The binder covers a mostly helical surface of a YdeI/OmpD-associated family protein from Eubacteriales, where exposed leucine, methionine and alanine side chains lie between an acidic loop and a lysine-bearing helix.

Target sequence: MYDLEDDGLPLGLTMQLAQDEDAMRYFATLPKSEQEHLIEYIKSSKTGDEAKRRIDEVIELCQRGEKFY

Starting minibinder, 93 residues: SELVKKIRNIIKEVEKKPLSSFEFMIKFNEIYKKMSPKDKKIVKKKLDEIASSPDEKKALEKIIKELKESGASPAVILLWELALKNYLAKAKQ

Predicted complex (target, then binder):
């Protein structure tokens, strides 16, 4: 993560991670391909309600420290 | 206060060069952690507006207006102003 310029994170995801240091650290440790997958999952939402639900799902996974492999 | 001064200094940094999403997350967290429990609750209430909004700029502007109208503390208002300034600075790049 040290050299990353801008990673295109949705602002809603960014701010929710920012209030939870453990979730933020977990997300930062994920392989880049997994980060990109989660970002695309959120960005593919068709409605604001869907985007919010997907952000909540990602936050919960990061809070539990769940692996995606 | 020291927190308000810190936030104003970060805003000056952003005016020169925007923070990346990860840098912004770190700075936001550092500020948030130092807030009172009351101020933290106010910040949390506004996060749903960002998460569900198709227009992130308008959502940030609306949140700042709401916070000013409700008389939120300077630290809370400045945190969200930092978020808007960083968003706008990144859009120019």
């Amino acid at each position: 993560m040290y050299d990353l310029e801008d990673d295109g994170l949705p602002l809603g995801l960014t701010m929710q991670l920012a209030q939870d240091e453990d979730a933020m650290r977990y997300f930062a440790t994920l392989p880049k391909s997994e980060q990109e997958h989660l970002i695309e999952y959120i960005k593919s939402s068709k409605t604001g309600d869907e985007a919010k639900r997907r952000i909540d799902e990602v936050i919960e996974l990061c809070q539990r420290g769940e692996k995606f492999y | 206060s020291e927190l308000v001064k810190k936030i104003r200094n970060i805003i000056k940094e952003v005016e020169k060069k925007p923070l990346s999403s990860f840098e912004f997350m770190i700075k936001f967290n550092e500020i948030y952690k130092k807030m009172s429990p009351k101020d933290k609750k106010i910040v949390k209430k506004k996060l749903d507006e960002i998460a569900s909004s198709p227009d992130e700029k308008k959502a940030l502007e609306k949140i700042i207006k709401e916070l000013k109208e409700s008389g939120a503390s300077p630290a809370v208002i400045l945190l969200w102003e930092l978020a808007l300034k960083n968003y706008l600075a990144k859009a120019k790049q």

Binder helix 2 lays Phe22, Phe24, Met25 and Phe28 across target residues from Leu9 to Ala28. Helix 3 reaches target Met15, Gln19 and Lys52, helix 4 meets Leu11, and helix 5 touches Met15 and Asp6. All structures are computed, and each change in binding is a model's estimate rather than a measurement. Every mutant is made from and compared with the incumbent, the best design so far.

## Mutant 1: M25T and N29K

Introduced into the starting design, M25T and N29K produce a large predicted loss in binding. Binder Met25 sits among target Leu9, Thr14, Leu17, Ala18 and Met24, while Asn29, one turn along binder helix 2, hydrogen bonds to the Ala18 backbone. The mutant cannot be placed reliably on the target. Threonine may underfill the hydrophobic site and lysine may be too long for the hydrogen bond, but their effects cannot be separated.

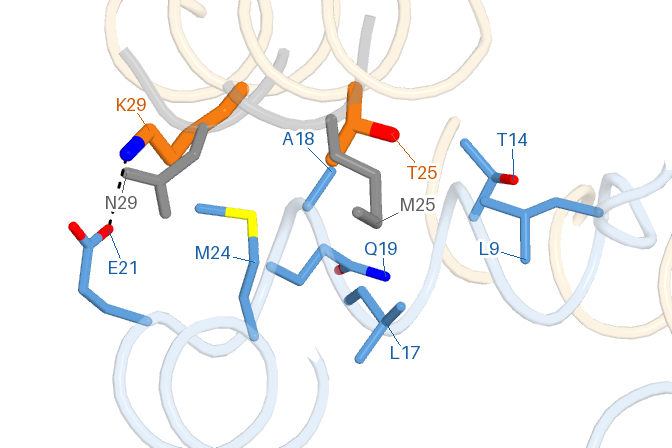
M25T and N29K near target Leu9, Thr14, Leu17, Ala18 and Met24, with old side chains gray, new ones orange and target residues blue. Throughout, dashed lines are the polar contacts of just the one model drawn; the text goes by what most predictions agree on, which may be fewer bonds.

## Mutant 2: D48F

In silico, D48F should lower affinity for the target. Asp48, on binder helix 3, forms a salt bridge with target Lys52. Phenylalanine still lies against the lysine but cannot pair with its charge, which plausibly explains the decline. Binder Met25 also loses contact with target Leu9.

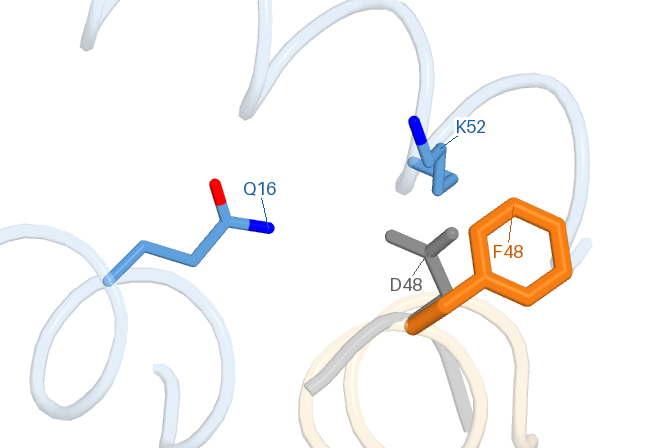
D48F beside target Gln16 and Lys52.

## Mutant 3: F22L and E56W

Combining F22L with E56W is likely a major setback. Binder Phe22 rests on target Leu9, Phe27 and Ala28, whereas leucine only grazes target Tyr2. On binder helix 4, Glu56 hydrogen bonds to the backbone of target Leu11; tryptophan lies against Pro10 and Leu11 without that bond. Binder Ser21 also loses its hydrogen bond to target Asp7. Either substitution could be responsible.

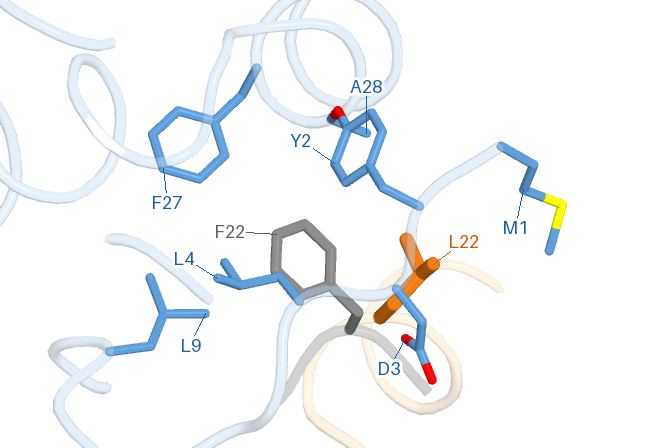
F22L with target Tyr2, Leu9, Phe27 and Ala28.

## Mutant 4: F22M and I50L

Swapping in F22M and I50L is expected to leave a weaker binder. Of the three target residues that binder Phe22 touches, methionine keeps only Ala28. On binder helix 3, Leu50 retains target Leu11 but gives up Met15. A flexible chain may cover the Phe27 patch less well than a ring does, although this pair does not isolate that effect.

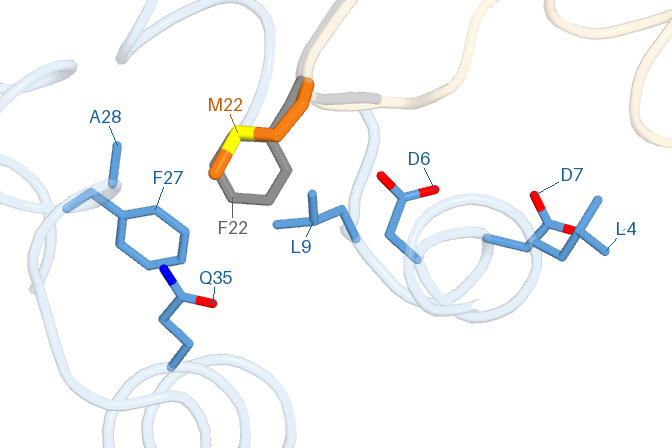
F22M with target Leu9, Phe27 and Ala28.

## Mutant 5: P54L

The modelled outcome of P54L for engagement of the target is an improvement. Pro54, in the loop between binder helices 3 and 4, has no lasting contact with the target. Leucine reaches target Thr47 and Gly48, probably burying more surface at the edge of the interface. The gain comes even though binder Met25 loses target Leu9. P54L is carried forward in the new incumbent.

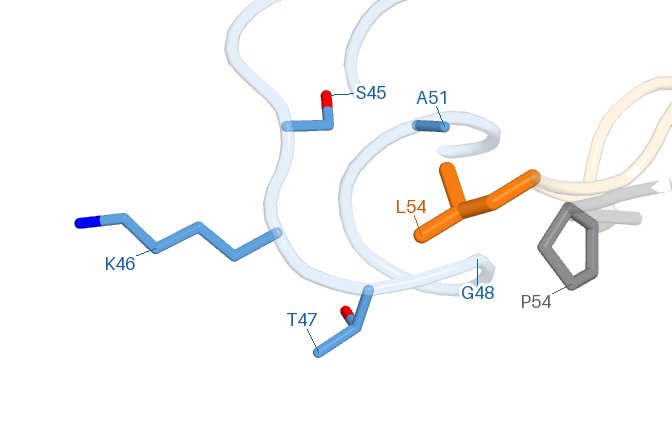
P54L near target Lys46, Thr47 and Gly48.

## Mutant 6: K90L

Introduced into the incumbent, K90L produces no net change in predicted binding. Lys90, on binder helix 5, pairs with target Asp7 in the incumbent, while leucine merely brushes Asp6. Elsewhere, binder Phe22 regains target Leu9, and binder Phe24 trades target Thr14 for Leu11. The salt bridge may be worth little, or these shifts may offset its loss. Lys90 stays.

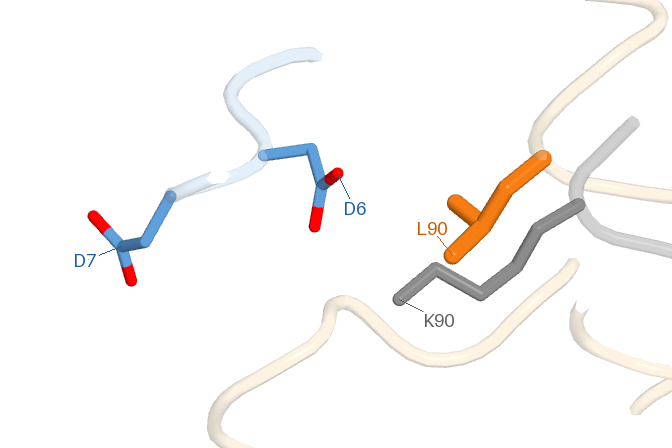
K90L beside target Asp6 and Asp7.

## Mutant 7: S52A

By computation, S52A should not alter affinity. Serine and alanine both touch target Lys52 from binder helix 3, and no other contact changes. The hydroxyl therefore appears dispensable, but removing it offers no advantage and the substitution is not kept.

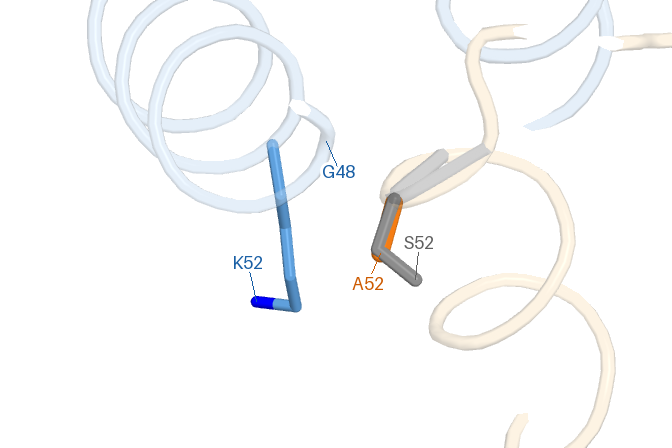
S52A near target Gly48 and Lys52.

## Mutant 8: E56L and Y87Q

The pairing of E56L and Y87Q is likely a severe setback. Both binder positions, on helices 4 and 5, touch target Leu11 before and after substitution. What disappears is the hydrogen bond from Glu56 to the Leu11 backbone, which a leucine side chain cannot accept. Mutant 3 loses the same bond, suggesting that it matters, though Y87Q may contribute.

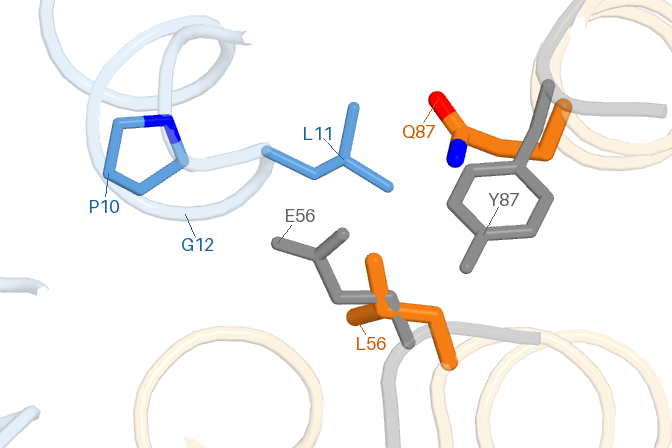
E56L and Y87Q around target Pro10, Leu11 and Gly12.

## Mutant 9: F22A and S52Y

With F22A and S52Y swapped in, the binder is predicted to hold the target more weakly. Alanine falls short of target Phe27 and Ala28, which binder Phe22 covers. Tyrosine keeps target Lys52 and adds Asp49. Because position 52 gains contact, the missing ring at 22 is the likelier cause, in line with mutants 3 and 4.

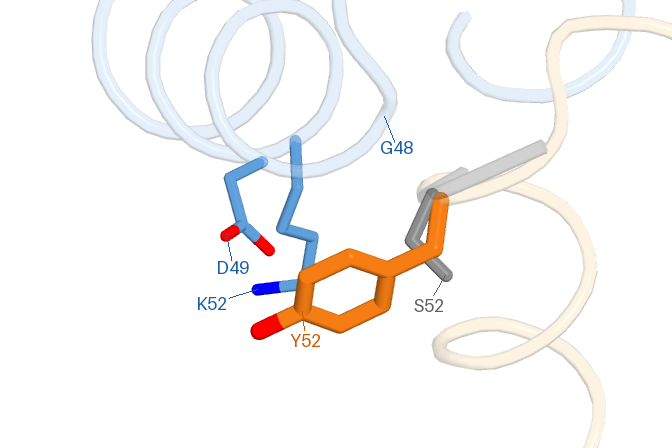
S52Y with target Gly48, Asp49 and Lys52.

## Mutant 10: K44R and K90E

The computed outcome of K44R and K90E is a loss of engagement. At position 44 of binder helix 3, lysine and arginine alike only skim target Gln19. Binder Glu90 gives up the salt bridge to target Asp7 and finds no stable partner. Since K90L removes that bridge without a net penalty, repulsion from the acidic loop is a more plausible reason than the missing bridge alone.

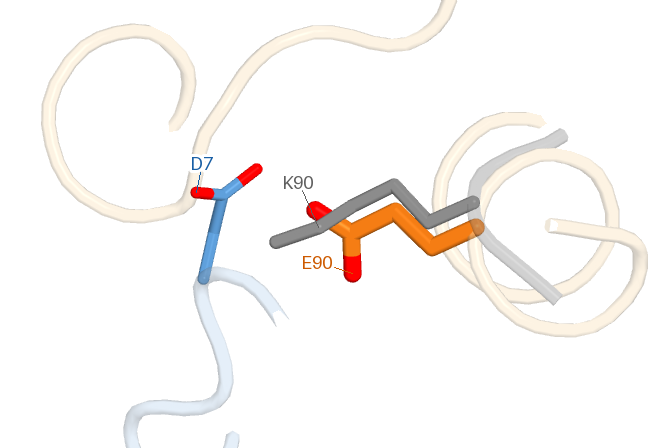
K90E with target Asp7.

## Mutant 11: K33L and E56W

Placed in the incumbent, K33L and E56W produce a steep drop in modelled binding. On binder helix 2, leucine abandons the salt bridge from Lys33 to target Glu21. Binder Trp56 again lies on target Pro10 and Leu11 without the backbone hydrogen bond. The bridge between binder Asp48 and target Lys52 also breaks. Several polar links go together, but all three mutants that replace Glu56 fare far worse.

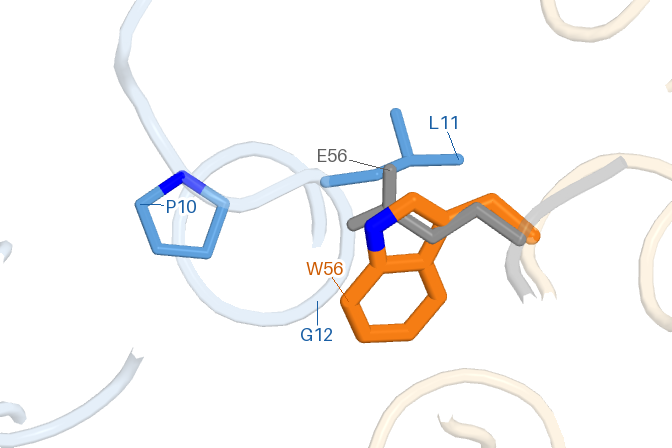
E56W beside target Pro10, Leu11 and Gly12.

## Mutant 12: K44L and S52E

In silico, K44L and S52E should leave affinity about where it is. Binder Leu44 settles against target Gln19, which the lysine hardly reaches. Binder Glu52 touches target Lys52, as serine does, but forms no salt bridge despite the opposite charges. Both positions seem tolerant, and neither substitution is retained.

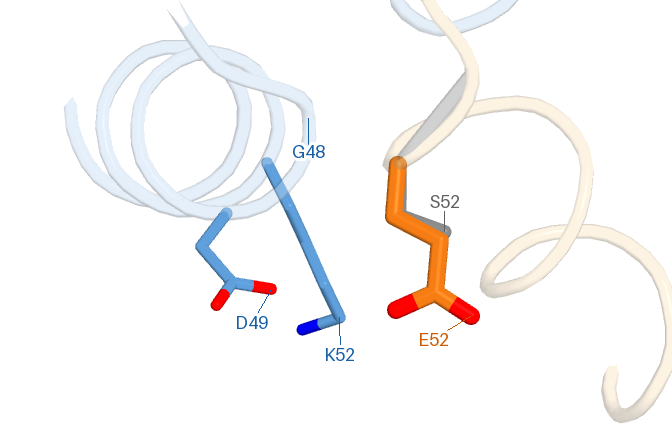
S52E with target Gly48, Asp49 and Lys52.

## Mutant 13: F22Y and F28K

Together, F22Y and F28K are likely a wash. Binder Tyr22 keeps a ring on target Phe27, exchanges Ala28 for Leu9 and hydrogen bonds to Gln35. Binder Lys28 preserves the phenylalanine's contacts with target Met15 and Ala18, presumably through its aliphatic stem, and bonds to the Met15 backbone. Each may be an adequate replacement, or a gain at one may mask a loss at the other. The incumbent stands.

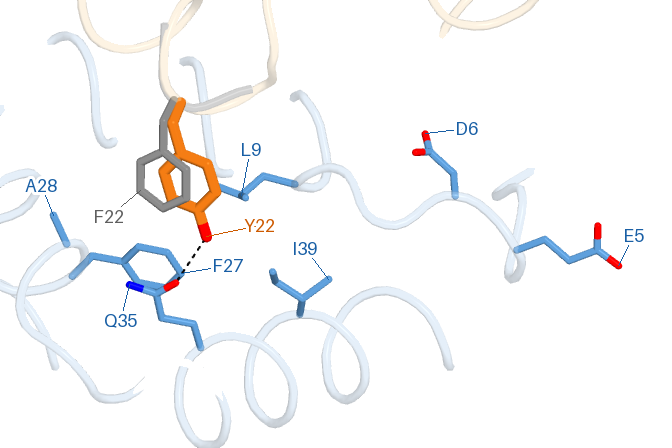
F22Y among target Leu9, Phe27, Ala28 and Gln35.

## Mutant 14: L47G and I50L

Swapping in L47G and I50L is predicted to make a stronger binder. Binder Leu47 lies on target Met15, Gln16 and Gln19, and glycine keeps only faint contact with the glutamines. Binder Leu50, however, spans target Leu11, Gly12 and Met15, where the incumbent's isoleucine meets only Met15. Binder Val43 now reaches target Gln19, and binder Asp48 hydrogen bonds to target Gln16.

Removing bulk at 47 may let helix 3 seat more closely. Neither substitution is tested alone, and the narrower contact of Leu50 in mutant 4 suggests that its value depends on context. Both are carried forward with P54L.

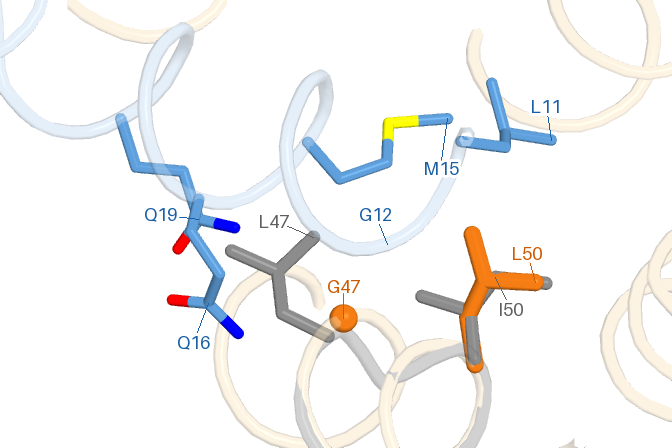
L47G and I50L against target Leu11, Gly12, Met15, Gln16 and Gln19.

## Mutant 15: F24L

For engagement of the target, the expected result of F24L is no change. Phe24, on binder helix 2, touches target Thr14 and Met15, and leucine keeps only Met15. A smaller hydrophobic side chain apparently suffices here, but the incumbent retains phenylalanine.

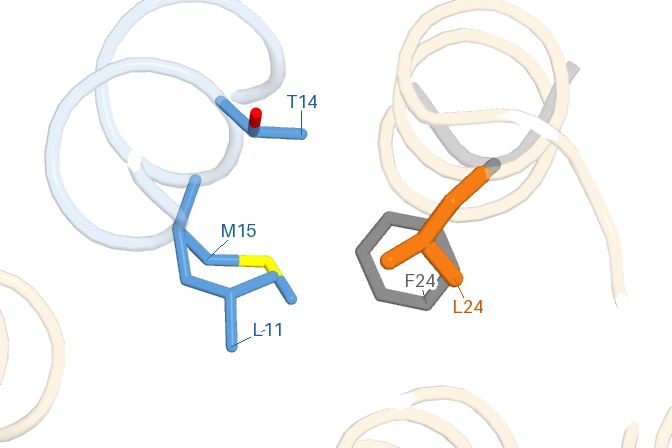
F24L near target Leu11, Thr14 and Met15.

## Mutant 16: S21R and D48Q

Introduced into the incumbent, S21R and D48Q produce a predicted loss in binding. On binder helix 2, Arg21 keeps the serine's contact with target Leu9, bonds to its backbone and reaches Leu11. Binder Gln48 stays against target Lys52 but lacks both the negative charge and the hydrogen bond to target Gln16. Taken with D48F, this points to the loss of aspartate, although a cost from arginine cannot be excluded.

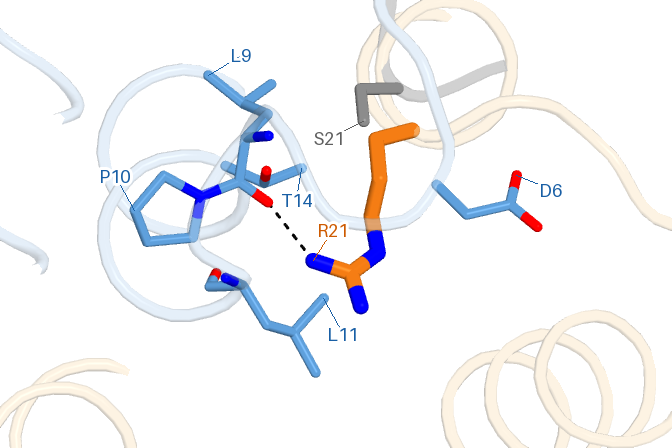
S21R with target Asp6, Leu9, Pro10 and Leu11.

## The final design and the target's preferences

The best design is mutant 14, which carries L47G, I50L and P54L. It is predicted to bind far better than the starting design, and its interface is modelled with confidence.

Final sequence: SELVKKIRNIIKEVEKKPLSSFEFMIKFNEIYKKMSPKDKKIVKKKGDELASSLDEKKALEKIIKELKESGASPAVILLWELALKNYLAKAKQ

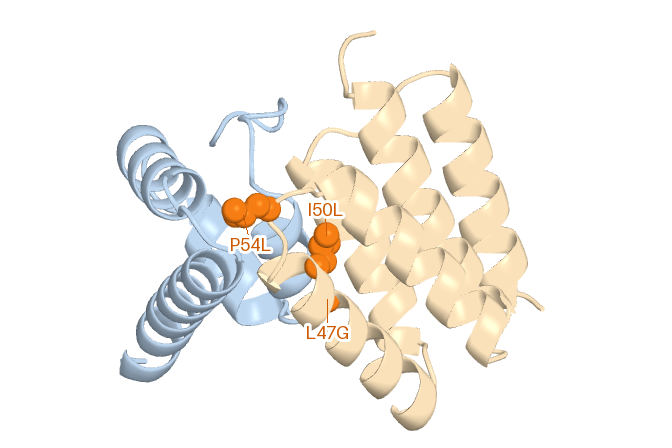
The final complex, with the target pale blue, the binder pale orange and the L47G, I50L and P54L sites as orange spheres.

The predictions favor a hydrophobic face on binder helix 2, with an aromatic ring at 22 against target Phe27 and Met25 among target Leu9, Leu17 and Met24. They also favor Asn29 and Glu56 as hydrogen bond partners for the target backbone at Ala18 and Leu11, although the evidence for all four positions comes from paired substitutions. Along helix 3 and the following loop, the preferred binder has glycine at 47 together with leucine at 50, aspartate at 48 facing target Gln16 and Lys52, and leucine at 54 over target Thr47 and Gly48. Binder positions 24, 44 and 52 appear more permissive.

The predictions argue against a nonaromatic residue at 22, combining threonine at 25 with lysine at 29, removing the carboxylate at 48 or 56, and placing a negative charge at 90 beside the target's acidic loop.